Thioredoxin from Burkholderiales poses a problem of mixed chemistry. The site offers hydrophobic side chains that favour burial, charged groups that need partners or water, and loops with exposed backbone. A binder, here a nanobody, has to accommodate all of them at once. Every structure and binding outcome described here comes from a model, and none from measurement.

Target sequence: MNPALDDPDLRALLRATLAATPAGGAVICLCAAWCGTCRAYEPGFRQAAAAHPALAFRWLDVEDDADALGDLDIETFPTLVIGGADGAVRFAGPVLPQPAQITRLLHSLGL

Starting nanobody: QVQLQESGGGSVQAGGSLKLSCAASGRTFHVYVMGWFRQAPGQDREFVATIYDSGFTFYADSVKGRFTISRDNAKNTGYLQMNSLKPEDTAVYYCAALVADYSNPRELKVYWGQGTQVTVSS

This is the structural model for those sequences.
Amino acid sequence: MNPALDDPDLRALLRATLAATPAGGAVICLCAAWCGTCRAYEPGFRQAAAAHPALAFRWLDVEDDADALGDLDIETFPTLVIGGADGAVRFAGPVLPQPAQITRLLHSLGL
Amino acid sequence: QVQLQESGGGSVQAGGSLKLSCAASGRTFHVYVMGWFRQAPGQDREFVATIYDSGFTFYADSVKGRFTISRDNAKNTGYLQMNSLKPEDTAVYYCAALVADYSNPRELKVYWGQGTQVTVSS
């Protein structure tokens, strides 16, 4: 199941990311080391980051970066969390790992 | 184990229509994203359309206004309605899906169909 967009832990993660890296929005990828599909995301994630220098891109491993996640409990991987400068979550869930899929999603979200 | 089965391909005259189907079967827990990609001889596989379980849809510029992607979540089946077909649409069309299956519901996996041929003659 996709995380709820109004989940306060997701909003807190988004806002903490923007506080550390002021930007027009943020794209956060939540992954785990054992997740092979997460590794397939990396080229598209890097490509989207290069194409969107006004956004903060953050890759988090739910085990290695547990302090950053607090009480957030994500059950499936990979999961993207995307929001704008207002600190509101606009998307939470997976995308296909094929080229340009993250970029297409960002465009549709107004970012 | 999940399998994707495409159907609906074939030959049609330019200006015609075809509807492709992609059914996910096996131990499917949830289909998050379904998409269509295509490959013409000597070309790289290119994106055509995707649909998310949330209802978002995205299209390649070359097919916008002519192709419509849809899904029936109860049947775990996606569809691609292709109208106003052109010879340039000739390709093998592949379904892809991002799926949680019962064996590994925490690690989403990408599955691909075998492909279905679409041939548009002038």
């Amino acid at each position: 199941m996709n995380p709820a967009l109004d989940d306060p832990d997701l909003r807190a993660l988004l806002r903490a990311t923007l506080a550390a890296t002021p930007a027009g929005g943020a794209v956060i990828c939540l992954c785990a080391a054992w997740c092979g599909t997460c590794r397939a995301y990396e080229p598209g994630f890097r490509q989207a980051a290069a194409a969107h220098p006004a956004l903060a891109f953050r890759w988090l491993d739910v085990e290695d970066d547990a302090d950053a996640l607090g009480d957030l409990d994500i059950e499936t991987f990979p999961t993207l969390v995307i929001g704008g400068a207002d600190g509101a979550v606009r998307f939470a869930g997976p995308v296909l790992p094929q080229p340009a899929q993250i970029t297409r999603l960002l465009h549709s979200l107004g970012l | 184990q999940v399998q994707l089965q495409e159907s609906g391909g074939g030959s049609v005259q330019a200006g015609g229509s075809l509807k492709l189907s992609c059914a996910a079967s096996g131990r499917t827990f949830h289909v998050y994203v379904m998409g269509w990609f295509r490959q013409a001889p000597g070309q790289d596989r290119e994106f055509v359309a995707t649909i998310y379980d949330s209802g978002f849809t995205f299209y390649a510029d070359s097919v916008k206004g002519r192709f419509t992607i849809s899904r029936d979540n109860a049947k775990n089946t996606g569809y691609l309605q292709m109208n106003s077909l052109k010879p340039e649409d000739t390709a093998v069309y592949y379904c892809a899906a991002l799926v949680a299956d019962y064996s590994n519901p925490r690690e989403l996996k990408v599955y691909w169909g075998q492909g279905t041929q679409v041939t548009v003659s002038s």

Numbering runs sequentially along each chain and follows no antibody scheme. Initially, the binder's CDR3 loop lies against target W34 to T37 and E75 to F77, while CDR2 covers target F91 and the helix bearing R104. Mutations always refer to the binder. Each variant is made from and compared with the reference, the best design so far.

## Variant 1: R106S and K109Y

Computed for R106S with K109Y: weaker binding to the target. In CDR3, serine keeps arginine's hydrogen bonds to the backbone of target E75 and F77, and tyrosine, like lysine, only grazes target T37. Binder Y32 and D53 lose contacts at the target's N-terminus, but the mutated positions themselves offer no explanation. The starting design remains the reference.

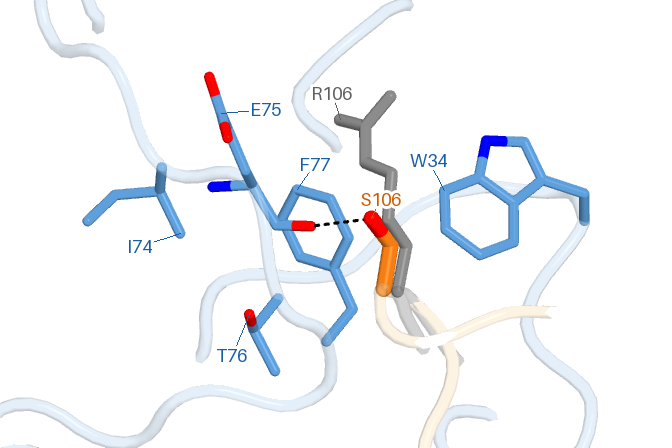
R106S beside target W34 and I74 to F77, with the old side chain gray, the new one orange and target residues blue. The close-ups each come from a single predicted structure, whose polar contacts are dashed; the text follows the consensus of the predictions, so the two can differ.

## Variant 2: F58D

Put simply, F58D is predicted to make this binder stick more tightly. The CDR2 phenylalanine rests against target R104, L105 and S108. Aspartate keeps the contact with R104 and adds a salt bridge to it, while the backbone of binder Y59 gains a hydrogen bond to the same arginine. A complementary charge apparently serves this spot better than a broad nonpolar ring. F58D enters the reference.

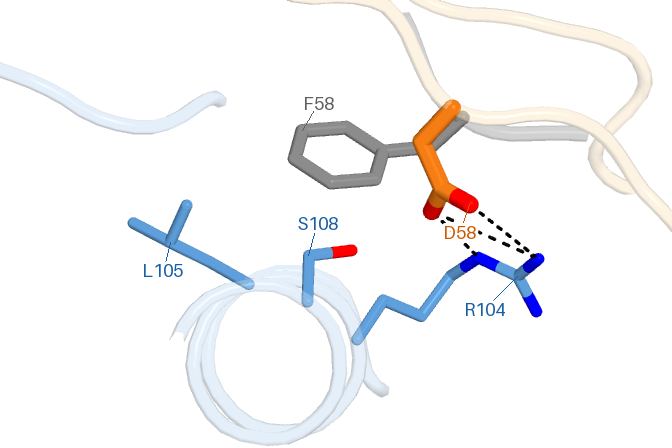
F58D beside target R104, L105 and S108.

## Variant 3: H30R

Consider H30R, which is expected to leave binding about the same. In CDR1, histidine lies against target M1, whereas arginine only brushes target E75. Binder Y32 trades target M1 and N2 for T76, and binder R106 gains a salt bridge to target D73. Gains and losses seem to cancel, and the reference stands.

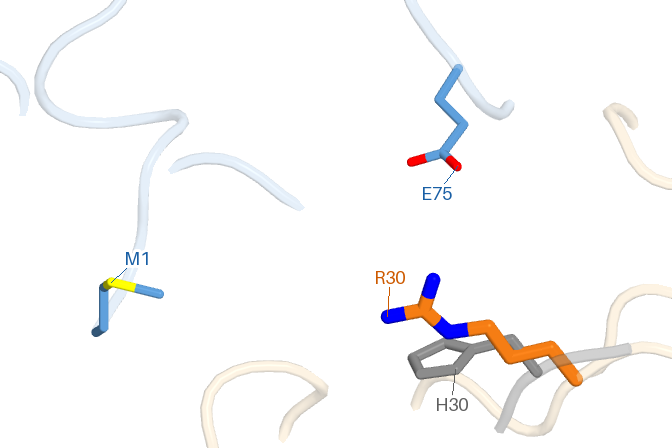
H30R with target M1 and E75.

## Variant 4: F29S and D101S

Against the target, the variant with F29S and D101S is predicted to perform on par with the reference. Neither position, in CDR1 and CDR3 respectively, holds a lasting target contact before or after, which probably explains the tolerance. Contacts shift elsewhere without net benefit, and neither serine is kept.

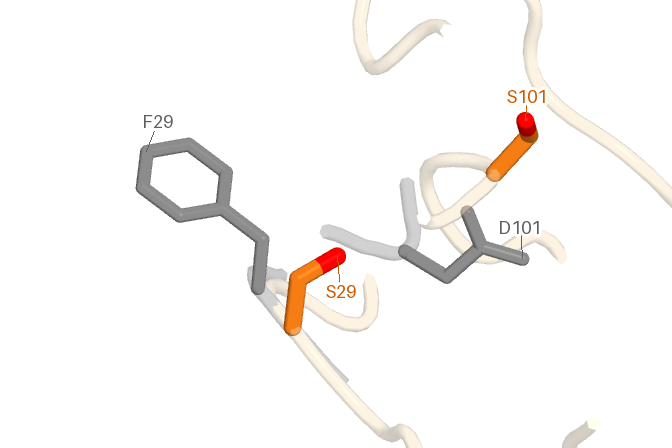
F29S and D101S, with no target residue close enough to draw.

## Variant 5: Y52N

Under Y52N, the modelled interaction is strongly disfavoured. The CDR2 tyrosine packs against target F91 and V95, and with asparagine the binder finds no reliable placement. A short polar amide presumably cannot cover this hydrophobic patch as an aromatic ring does. Tyrosine stays.

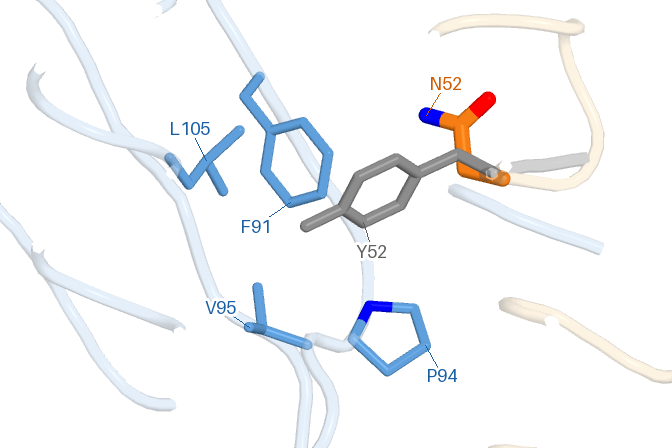
Y52N laid onto the earlier design's pose, with target F91, P94, V95 and L105.

## Variant 6: K109E

Computed for K109E: essentially unaltered binding. Lysine and glutamate both make only glancing contact with target T37. Indifference to a charge reversal suggests that this CDR3 side chain has no important charged partner. The reference is unchanged.

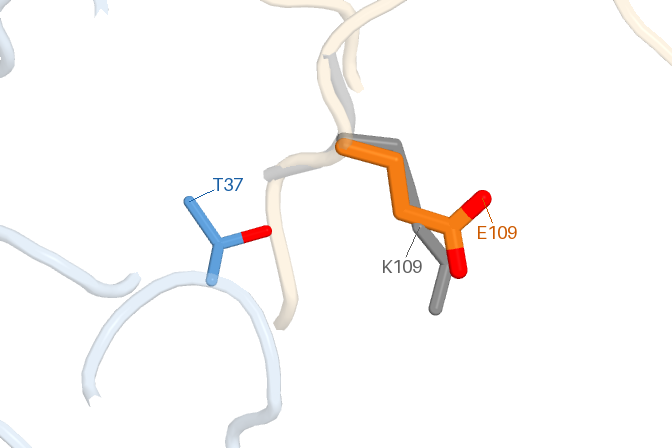
K109E near target T37.

## Variant 7: G35F

Put simply, G35F makes this binder stick less tightly in the model. Glycine, at the end of CDR1, scarcely reaches target L96, and phenylalanine packs against it. However, binder V33 loses L96, and framework residues F37 and W112 lose target Q98. The ring probably takes up room that its neighbours need to approach the target. Glycine is retained.

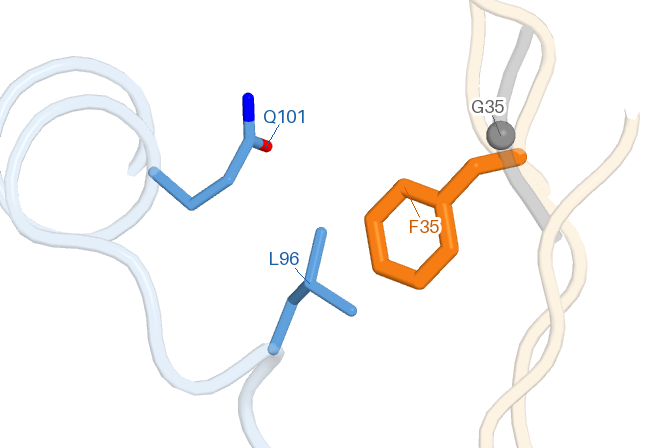
G35F with target L96 and Q101.

## Variant 8: Y32L and F56Q

Consider Y32L with F56Q, a pair predicted to worsen binding greatly. The CDR1 tyrosine touches target M1, N2 and P94, while leucine holds no stable contact. In CDR2, glutamine exchanges phenylalanine's packing on target L105 and S108 for contact and a hydrogen bond with R104. The whole binder adopts a different pose. The rings may help to fix its orientation, but their roles cannot be separated here, and both mutations are dropped.

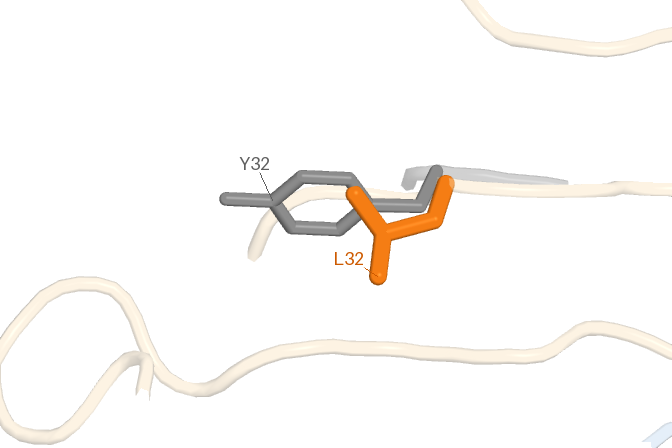
Y32L, with the old binder laid onto the new pose and no target residue close enough to draw.

## Variant 9: E107L

Against the target, the E107L variant is computed to perform far worse than the reference. This CDR3 glutamate lies against target W34 and C35 and hydrogen-bonds to the backbone of G36. Leucine keeps only the C35 contact. Its side chain cannot accept a hydrogen bond, so it probably leaves a target backbone group without a partner. Glutamate stays.

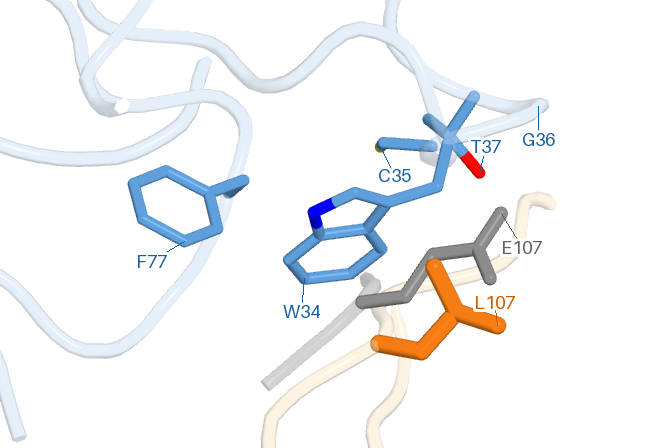
E107L beside target W34 to T37 and F77.

## Variant 10: G35Q

Under G35Q, interaction with the target is predicted to be disfavoured. Unlike glycine, glutamine packs against target L96 and hydrogen-bonds to target Q101, but binder F37 loses both target L96 and Q98. Since aromatic and polar replacements each disturb F37, bulk is the likely difficulty at position 35. The reference stands.

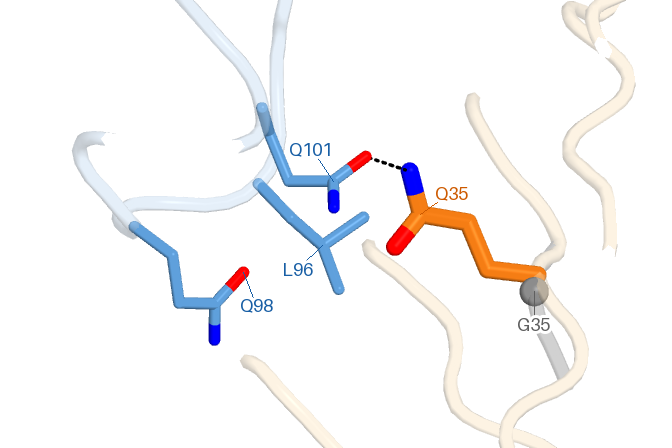
G35Q with target L96, Q98 and Q101.

## Variant 11: L98E and K109I

Computed for L98E with K109I: weaker binding. The CDR3 leucine covers target P94, V95 and L96, whereas glutamate offers just a hydrogen bond to the V95 backbone. Isoleucine, like lysine, merely skims target T37. Putting a charge against a nonpolar stretch is the more plausible cause, although the pair does not isolate it. Neither mutation is kept.

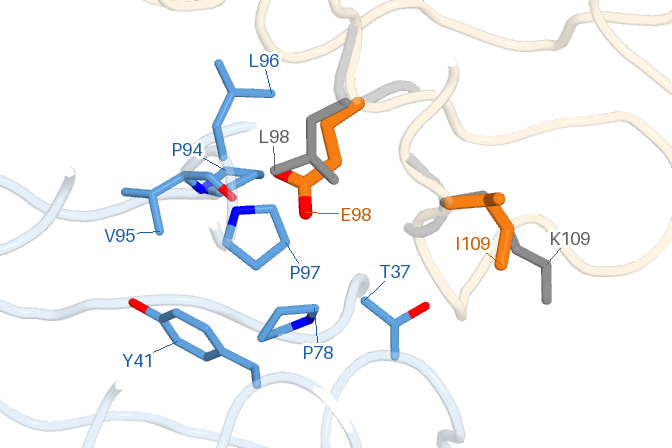
L98E and K109I with target T37, Y41, P78 and P94 to P97.

## Variant 12: Y59L and R106G

Put simply, Y59L with R106G should, by the model, leave the binder sticking much as before. Position 59 in CDR2 bonds to target R104 through its backbone, which leucine preserves. Glycine at 106 loses the bonds to target I74 and E75 but keeps the backbone pairing with F77. Both positions appear to work chiefly through main-chain atoms. The reference is unchanged.

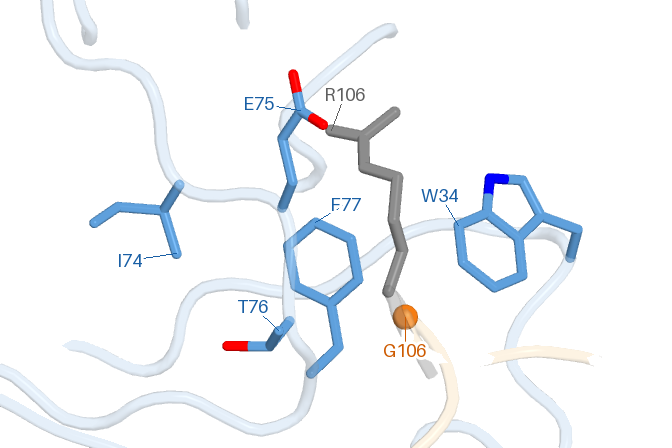
R106G beside target W34 and I74 to F77.

## Variant 13: L108A

Consider L108A, which is predicted to improve binding. The CDR3 leucine packs against target T76, F77 and P94. Alanine gives this up, but keeps the backbone hydrogen bonds to target T37 and F77 and adds one to T76. Binder Y32 leaves the target's N-terminus for E75 and T76, forming a hydrogen bond to E75. A smaller side chain plausibly lets the binder settle closer to this loop. L108A joins F58D in the reference.

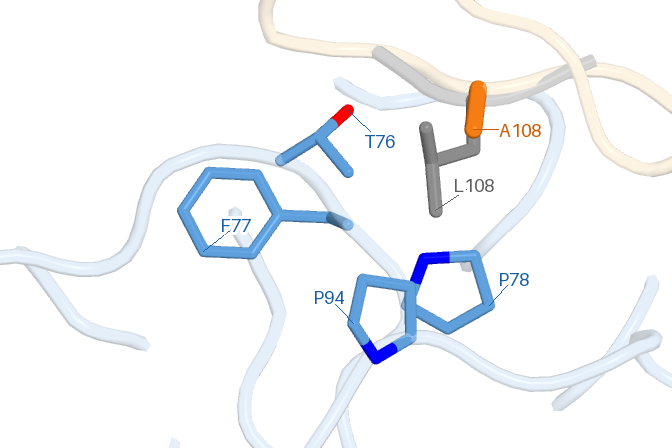
L108A with target T76, F77, P78 and P94.

## Variant 14: T28I and D53S

Against the target, the variant with T28I and D53S is predicted to perform worse than the reference. Position 28 in CDR1 has no persistent target contact as either residue. In CDR2, D53 has none in the current reference, and serine only grazes target N2. Binder F29 and R106 even gain contacts with target E75, so the contacts do not account for the decline. Both mutations are dropped.

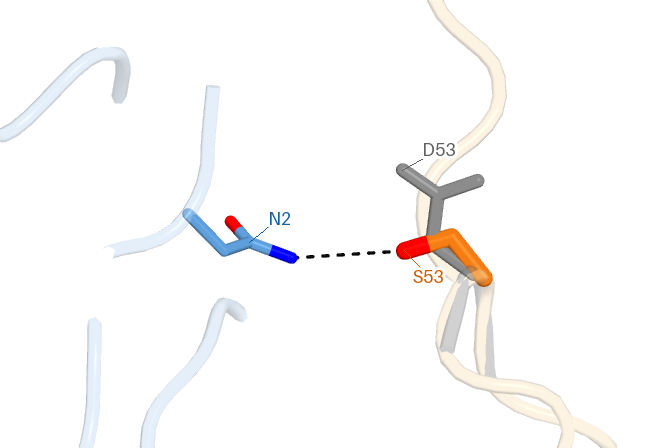
D53S near target N2.

## Variant 15: D53S

Under D53S alone, the modelled interaction is disfavoured. Neither aspartate nor serine holds onto the target, though binder V110 loses its packing on target L96. This mutation could therefore suffice to explain the previous result. Aspartate may support the shape of CDR2, but the contacts leave the cause open. D53 stays.

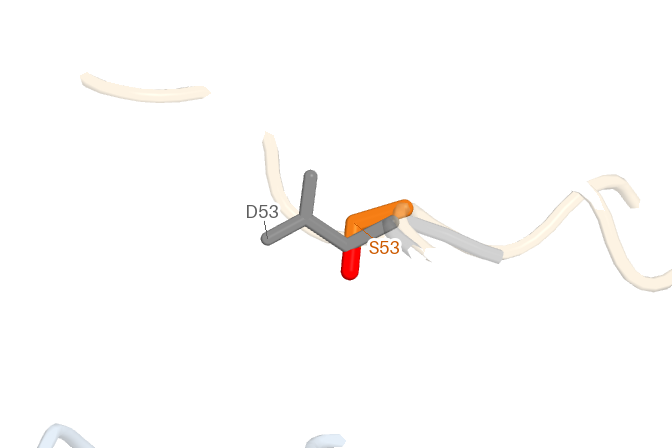
D53S, with no target residue close enough to draw.

## Variant 16: H30R and V110E

Computed for H30R with V110E: tighter binding. H30 has no lasting contact in this reference, while arginine forms a salt bridge with target E75. In CDR3, valine lies against target L96 and P97; glutamate keeps P97 and reaches Q98, to which it hydrogen-bonds. Binder T50 also gains a hydrogen bond to target Q101. Both longer side chains find polar partners, but H30R was neutral on an earlier reference and V110E is untested alone, so the credit is unresolved. Both enter the reference.

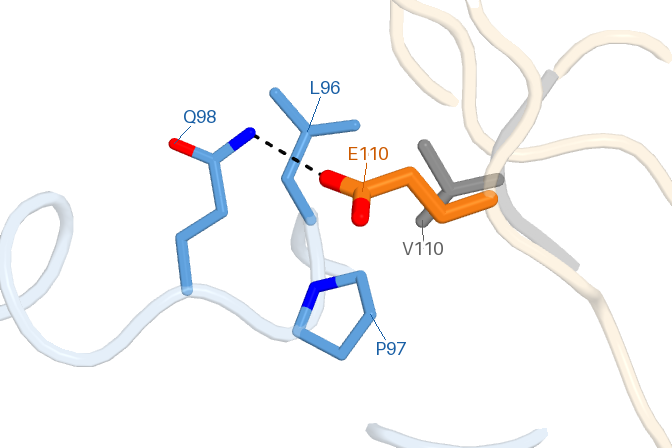
V110E with target L96, P97 and Q98.

## Variant 17: A108Y

Put simply, A108Y is expected to make this binder stick less tightly. Tyrosine adds packing on target T76, F77, P78 and P94 and a hydrogen bond to N2, but loses alanine's backbone bond to T76. Binder R30 and Y32 both let go of target E75. As with leucine, a large side chain here seems to obstruct polar interactions worth more than its packing. Alanine stays.

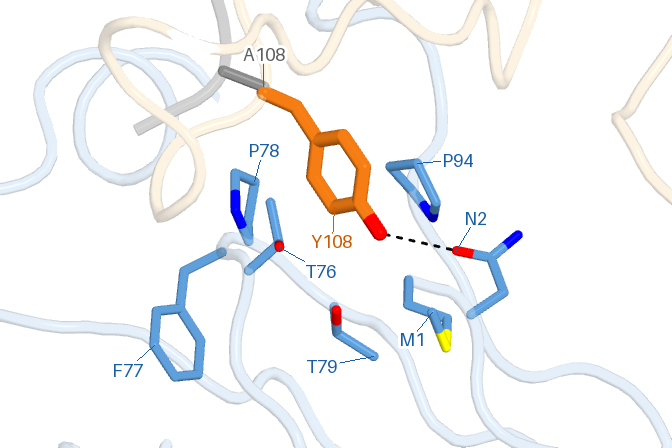
A108Y with target M1, N2, T76 to T79 and P94.

## Variant 18: R106Q

Consider R106Q, which leaves predicted binding about the same. Glutamine loses arginine's packing on target F77 and its bond to the I74 backbone, but keeps contact with W34 and the main-chain bonds to T76 and F77. This again suggests that the backbone matters most here. Arginine is retained.

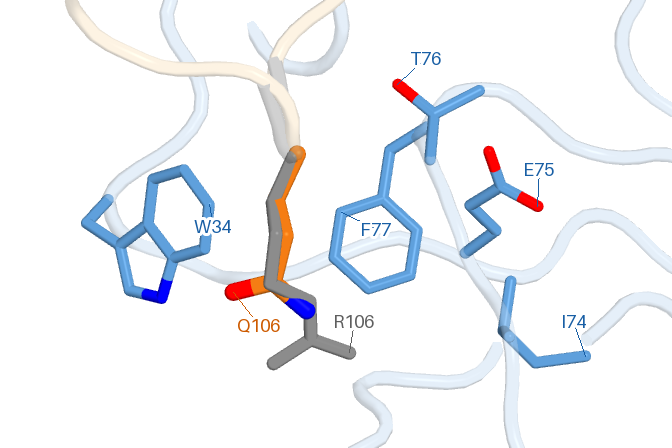
R106Q beside target W34 and I74 to F77.

## The resulting design

The best design is variant 16, which carries H30R, F58D, L108A and V110E. It is predicted to bind far better than the starting nanobody, with a confidently modelled interface.

Final sequence: QVQLQESGGGSVQAGGSLKLSCAASGRTFRVYVMGWFRQAPGQDREFVATIYDSGFTDYADSVKGRFTISRDNAKNTGYLQMNSLKPEDTAVYYCAALVADYSNPREAKEYWGQGTQVTVSS

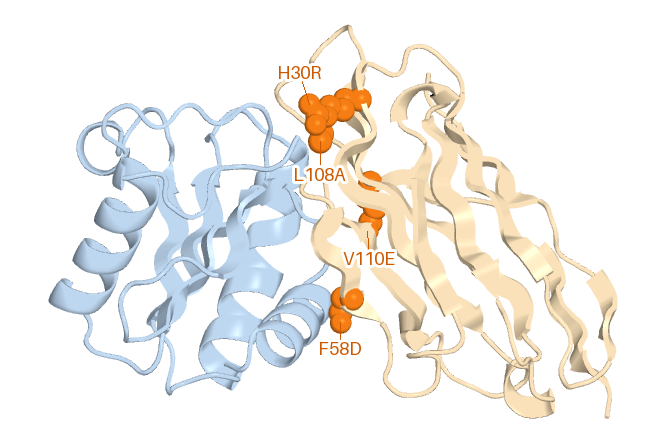
The final complex, with the target pale blue, the binder pale orange and side chains that differ from the start as orange spheres.

## What this target wants

The predictions favour nonpolar cover for target F91, P94 to L96 and L105, supplied by binder V33, F37, Y52, F56 and L98. The clearest case is the aromatic ring at 52; the evidence for F56, L98 and Y32 comes from paired mutations.

Around this patch they favour matched polar groups: aspartate at binder 58 for target R104, glutamate at 107 for the target loop at G36 and T37, and, taken together, arginine at 30 for target E75 and glutamate at 110 for target Q98. Binder residues 106 and 108 hold target T76 and F77 through their backbone, with some freedom of side chain at 106 and a preference for a small one at 108.

They disfavour bulk at binder 35 and 108, a small polar residue at 52, a hydrophobic one at 107 and, for unclear reasons, serine at 53. Added contacts appear to help only when they leave the neighbouring interactions room to form.